# Fitting a helical minibinder to the strands of Cmr5

How can a pair of helices grip a surface that mixes greasy side chains, exposed backbone and positive charge? The nonpolar groups need close-fitting cover, while the polar ones need partners to replace the water they lose. This is the problem posed by a site formed mainly of strands on the CRISPR type III-B/RAMP module-associated protein Cmr5, from the DPANN group.

Target sequence: MATSQEVKSHPKVEECFKEAKNKLNSASHLLTITYPLVQDQKMFSRVLELLSESLVAGVNAALFYAHYSESLPLLKKFDLDYPNFVKKKEEYGLSMEEIKAIGEIMFIAKKLKEASMEFPRQDSLVILSETLETEQIDEKRLRSFLSITNRVLSKIRAKIEV

Starting minibinder, 69 residues: GEEEKERARRTYLKQKAALKIAIKELKDLVAYMENGGPGTEAEIQKLKELISIAQDAVAYLDRLIAELN

All structures and outcomes here come from computational prediction, and none has been confirmed by experiment.

On the binder's first helix, Gln15 hydrogen-bonds to the backbone of target Ser116, and Ala22 rests against target Leu132. On its second helix, Leu50 also meets Leu132, while Glu49, Ser52, Ile53 and Asp56 surround target Arg121. Farther along, binder Ala57, Tyr60 and Leu61 cover a patch formed by target Met117, Phe119 and Pro120.

Each variant is built on the best design so far, called the baseline, and compared with it. Swapped residues always belong to the binder.

## p.Ala22Gly

With p.Ala22Gly, predicted affinity stays at the baseline level. Alanine's methyl group lies against target Leu132, whereas glycine only grazes it, so this small nonpolar contact seems dispensable. The starting design remains the baseline.

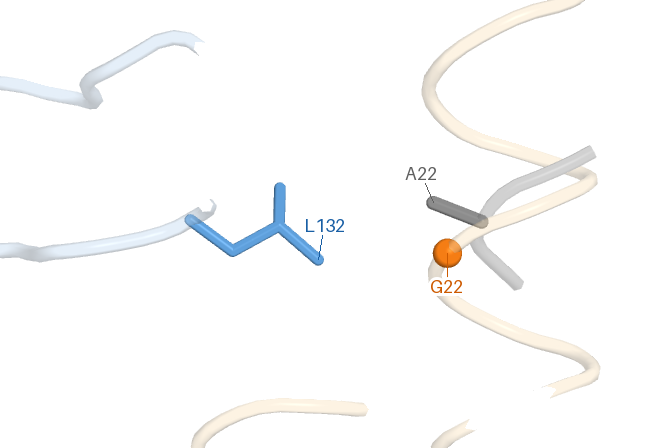
The p.Ala22Gly swap beside target Leu132, with the old side chain in gray, the new one in orange and target residues in blue. Here and below, any dashes link polar atoms that lie close in one sampled model; the text counts only contacts that most of the models share.

## p.Ala54Val

Carrying p.Ala54Val, the modelled complex appears more stable than the baseline. Ala54, on the second helix, has no lasting contact with the target, but valine just reaches target Leu132. Its branched hydrocarbon side chain plausibly fills some space beside the leucine. This variant becomes the baseline.

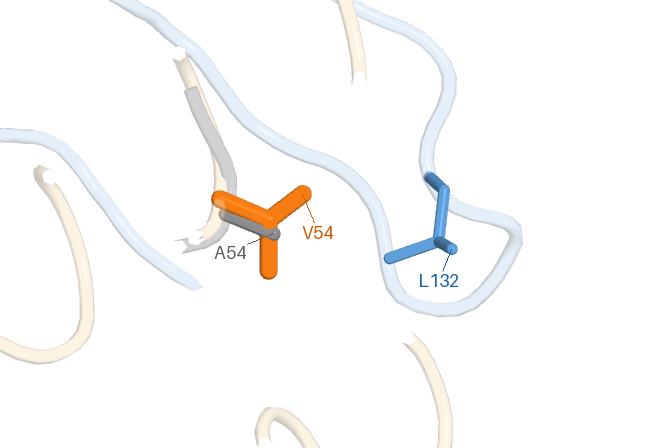
The p.Ala54Val swap with target Leu132.

## p.Gln15Lys and p.Ala22Gly

The variant with p.Gln15Lys and p.Ala22Gly looks, in prediction, like a better binder than the baseline. In that baseline, Gln15 only brushes target Ser116; lysine restores a hydrogen bond to its backbone. Position 22 skims target Leu132 before and after, while binder Leu50 loses its close fit there.

Lysine's long arm and terminal amine suit a backbone carbonyl. Since the glycine was neutral earlier, lysine is the likelier contributor, though it is never tested alone. Both swaps are carried forward.

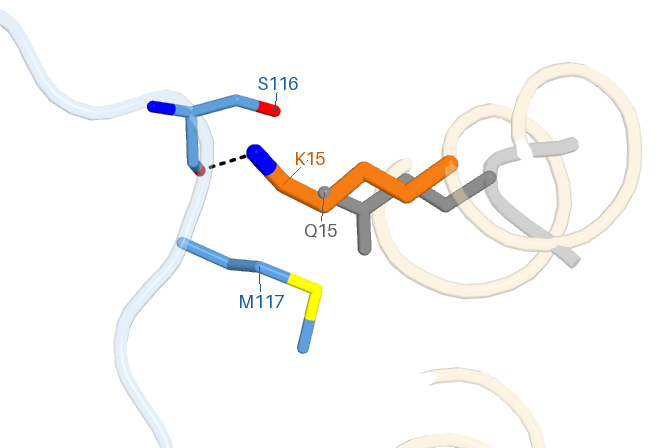
The p.Gln15Lys swap with target Ser116 and Met117.

## p.Ile53Glu and p.Val54Tyr

Predicted binding with p.Ile53Glu and p.Val54Tyr worsens sharply. In the baseline, Ile53 lies along target Arg121, and Val54 now sits snugly against target Leu132. The variant cannot be placed reliably, so its contacts are unknown.

Glutamate might seem a natural partner for arginine, but it gives up nonpolar surface, and tyrosine may be too large for valine's space. Either could be responsible, and neither is kept.

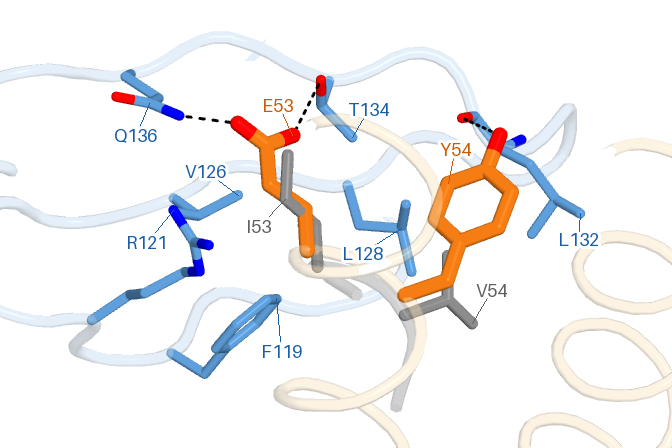
The p.Ile53Glu and p.Val54Tyr swaps among target residues including Phe119, Arg121, Leu128 and Leu132.

## p.Lys15Phe and p.Ala57Val

The variant with p.Lys15Phe and p.Ala57Val is predicted to bind the target far worse, and no dependable bound arrangement emerges. Phenylalanine's side chain cannot replace the hydrogen bond from Lys15 to target Ser116. Ala57 already nestles against target Met117 and Phe119, so valine may crowd them. These effects cannot be separated, and the baseline stands.

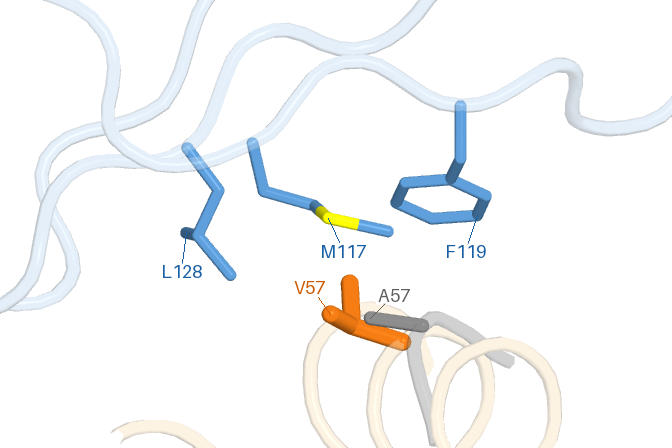
The p.Ala57Val swap with target Met117, Phe119 and Leu128.

## p.Gln45Glu

Versus the baseline, p.Gln45Glu is expected to bind about equally well. Neither residue at this second-helix position keeps contact with the target, so the added negative charge probably faces water. The swap is not adopted.

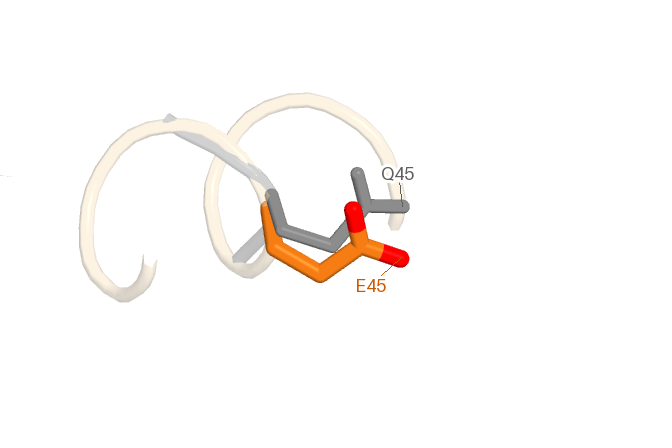
The p.Gln45Glu swap, with no target residue near enough to draw.

## p.Leu26Met, p.Ile53Val and p.Leu61Gln

With p.Leu26Met, p.Ile53Val and p.Leu61Gln, predicted affinity falls far below the baseline. Beforehand, Leu26 on the first helix meets target Leu132, Ile53 meets target Arg121, and Leu61 meets target Met117. Afterward, the binder's placement is uncertain.

Methionine is more flexible, valine shorter and glutamine polar, so each could loosen a nonpolar contact, although none can be singled out. All are discarded.

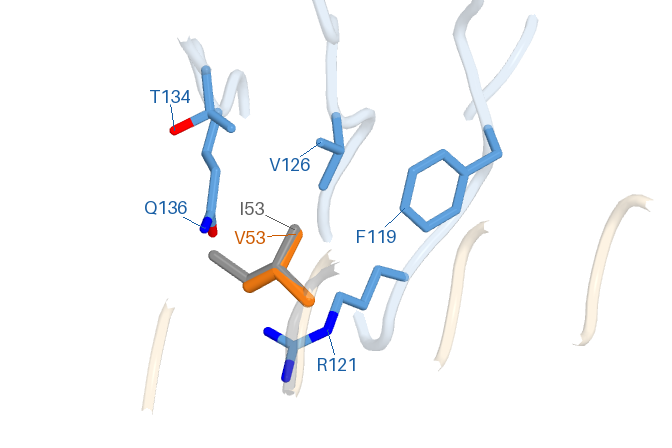
The p.Ile53Val swap with target Phe119, Arg121, Val126, Thr134 and Gln136.

## p.Ala8Lys, p.Ser52Glu and p.Ala57Ile

Carrying p.Ala8Lys, p.Ser52Glu and p.Ala57Ile, the computed complex appears much less stable than the baseline, and its geometry is unreliable. Ala8 has no regular target partner, but Ser52 hydrogen-bonds to target Arg121, and Ala57 fits against target Met117 and Phe119.

Glutamate may be too long to take over serine's role. Crowding at position 57 would fit both this result and the earlier one with valine, though other swaps accompany each. The baseline is unchanged.

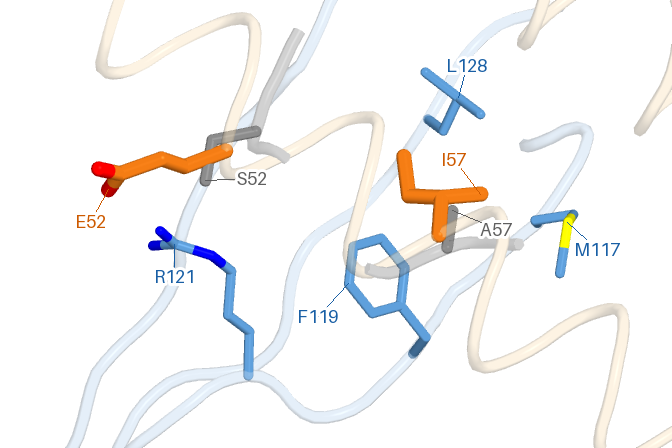
The p.Ala57Ile and p.Ser52Glu swaps with target Met117, Phe119, Arg121 and Leu128.

## p.Lys14Arg, p.Glu25Gln and p.Asp28Ala

The variant with p.Lys14Arg, p.Glu25Gln and p.Asp28Ala looks like a better binder than the baseline when modelled. None of these first-helix positions steadily touches the target before or after, so contacts do not explain the gain. Removing negative charge could matter, as could alanine's preference for helices, but both ideas are conjecture. All three swaps enter the baseline.

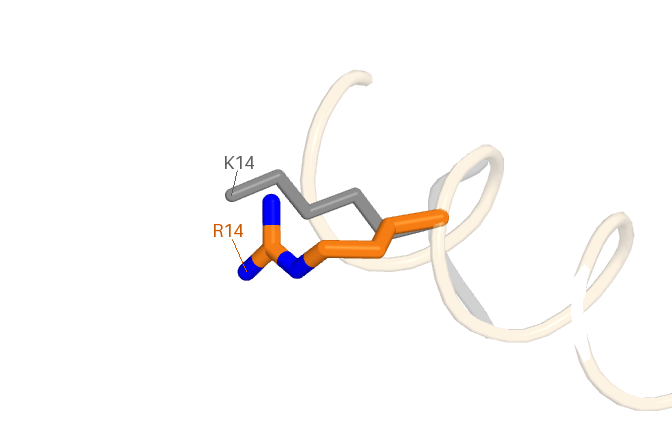
The p.Lys14Arg swap, with no target residue within drawing range.

## p.Glu41Gln, p.Gln55Glu and p.Arg63Gln

Computed binding with p.Glu41Gln, p.Gln55Glu and p.Arg63Gln holds. These swaps rearrange charge along the second helix, where neither the old nor the new residues engage the target. Binder Tyr60 loses its close contact with target Met117, at no evident cost. The baseline stays.

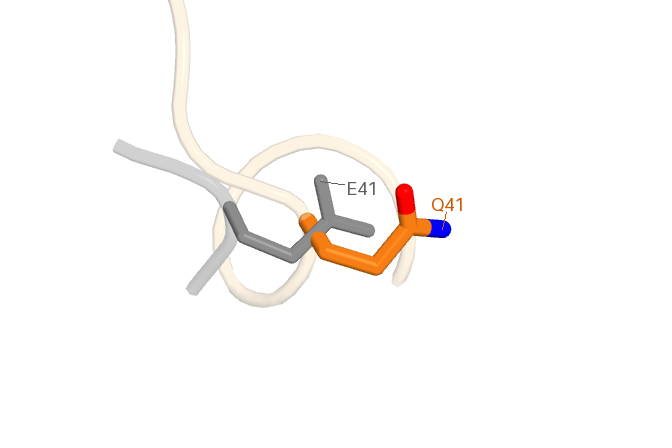
The p.Glu41Gln swap, with no target residue close enough to show.

## p.Met33Ile

The p.Met33Ile variant is predicted to bind the target about as well as the baseline. One nonpolar residue replaces another on the first helix, and neither has a persistent target contact. Methionine is retained.

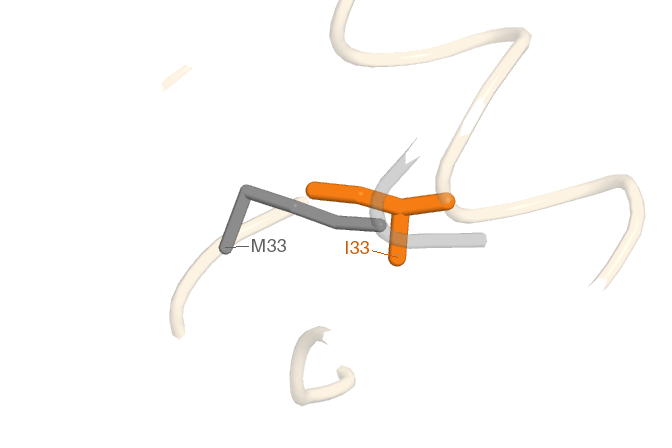
The p.Met33Ile swap, with no target residue near enough to appear.

## p.Gln45Glu on the current baseline

Versus the current baseline, p.Gln45Glu again binds about equally well in prediction. Even with the altered first helix, neither glutamine nor glutamate finds a stable partner on the target. Glutamine stays.

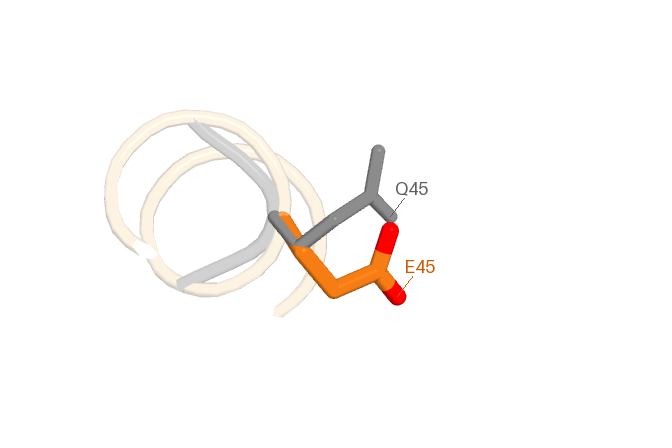
The p.Gln45Glu swap, with the target too distant to draw.

## p.Leu50Phe, p.Val54Leu and p.Leu61Ser

With p.Leu50Phe, p.Val54Leu and p.Leu61Ser, predicted affinity is greatly diminished. Phe50, like the leucine before it, only skims target Leu132 and Thr134. Leu54 trades valine's close fit against target Leu132 for glancing contact with it and target Leu128. Ser61 hardly reaches target Met117, and binder Ala57 also loses its hold on that methionine.

The larger side chains bring no closer packing, and the small, polar serine probably leaves Met117 poorly covered. Each swap's share of the loss is unknown, and none is kept.

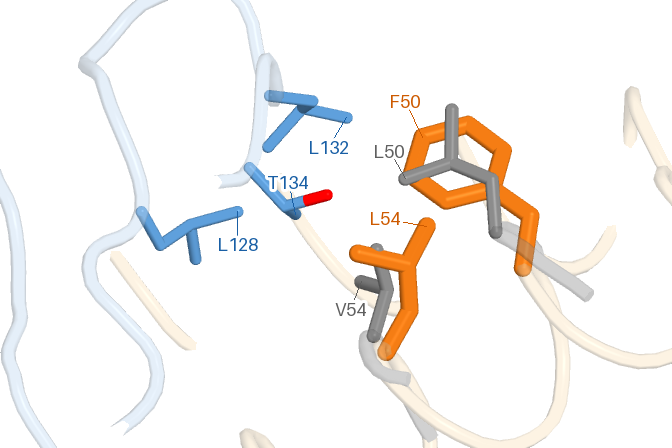
The p.Leu50Phe and p.Val54Leu swaps with target Leu128, Leu132 and Thr134.

## p.Met33Ile and p.Lys46Ala

Carrying p.Met33Ile and p.Lys46Ala, the modelled complex appears about as stable as the baseline. Neither position maintains a target contact in either form, and the positive charge of Lys46 on the second helix seems unnecessary. The pair is not carried forward.

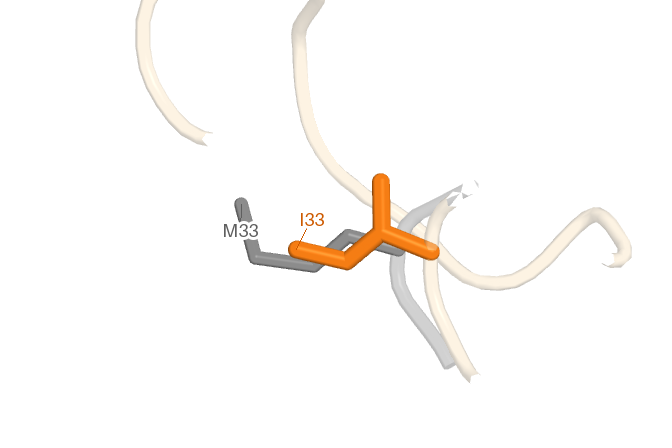
The p.Met33Ile swap, with no target residue in drawing range.

## p.Arg63Gln

The p.Arg63Gln variant looks like neither a better nor a worse binder in prediction. Position 63 remains without a regular target partner. As in the earlier variant containing this swap, binder Tyr60 loosens from target Met117, suggesting that this particular contact has some slack. Arginine is retained.

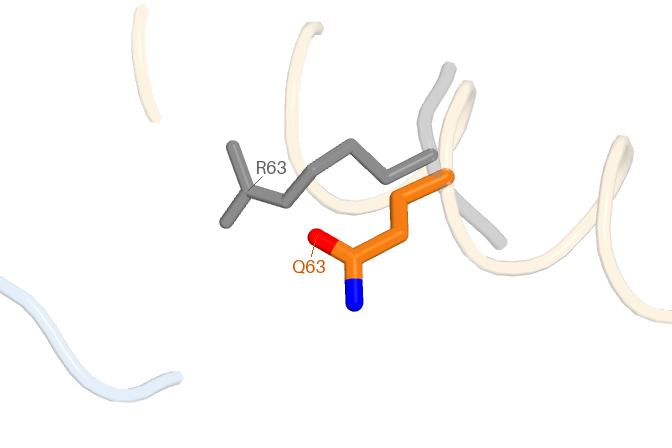
The p.Arg63Gln swap, with no target residue close enough to include.

## p.Lys24Ala

Predicted binding with p.Lys24Ala holds. Neither lysine nor alanine at this first-helix position engages the target consistently, which may explain why removing the charge matters little. The baseline is unchanged.

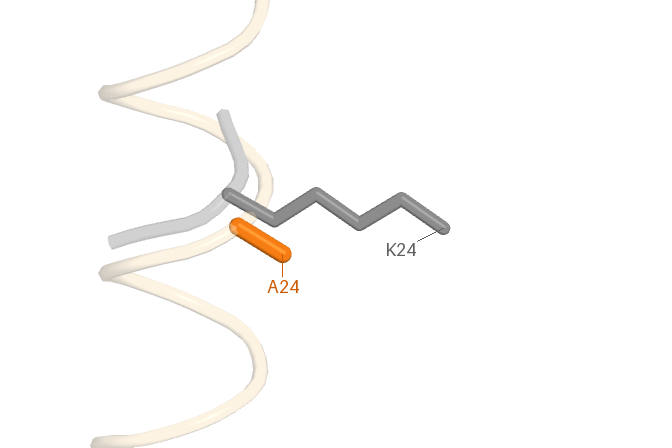
The p.Lys24Ala swap, with target residues too far away to show.

## p.Gln55Glu

The p.Gln55Glu variant is expected to bind the target about as well as the baseline. Although flanked by binder interface residues Val54 and Asp56, position 55 makes no lasting target contact as either amide or acid. The turn of the helix presumably points it away. The swap is left out.

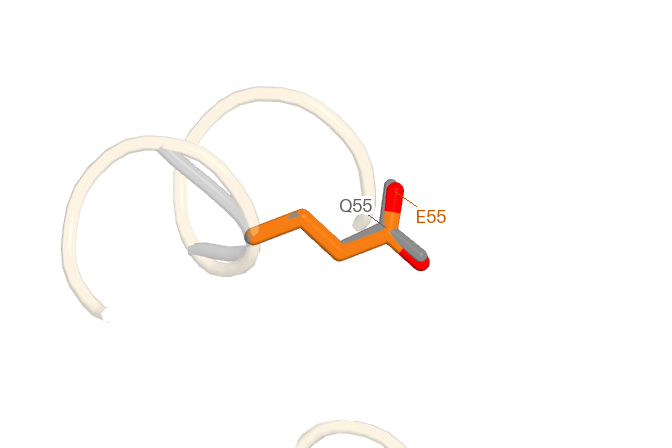
The p.Gln55Glu swap, with no target residue near enough to draw.

## The resulting design

The best design combines p.Lys14Arg, p.Gln15Lys, p.Ala22Gly, p.Glu25Gln, p.Asp28Ala and p.Ala54Val. It is predicted to bind far better than the start, and its interface is modelled with confidence.

Final sequence: GEEEKERARRTYLRKKAALKIGIKQLKALVAYMENGGPGTEAEIQKLKELISIVQDAVAYLDRLIAELN

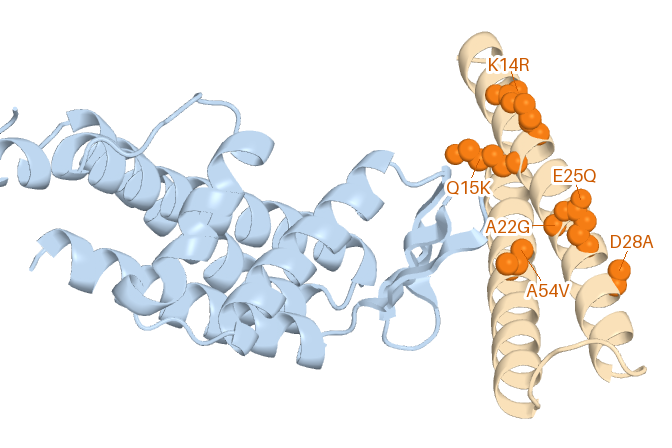
The whole final complex, with the target in pale blue, the binder in pale orange and side chains that differ from the start as orange spheres.

## What this target wants from a binder

The predictions favor closely fitted nonpolar cover for two target patches. At target Leu132, the binder offers Leu26 and Val54, with valine preferred over alanine. Across target Met117, Phe119 and Pro120, it offers small Ala57, aromatic Tyr60 and aliphatic Leu61.

The favored polar contacts border these patches. Binder Lys15 hydrogen-bonds to the backbone of target Ser116, and binder Tyr60 to target Lys42. Target Arg121 receives a hydrogen bond from binder Ser52, nonpolar support from Ile53 and a salt bridge from Asp56. Away from the interface, binder Arg14, Gln25 and Ala28 are favored as a group, while most other outlying swaps make little difference.

The predictions argue against extra bulk at binder position 57, residues larger than valine at 54, polar residues at 61, and giving up Lys15, Ser52 or Ile53. Each of these warnings comes from combined swaps, so it marks a risk without establishing a cause.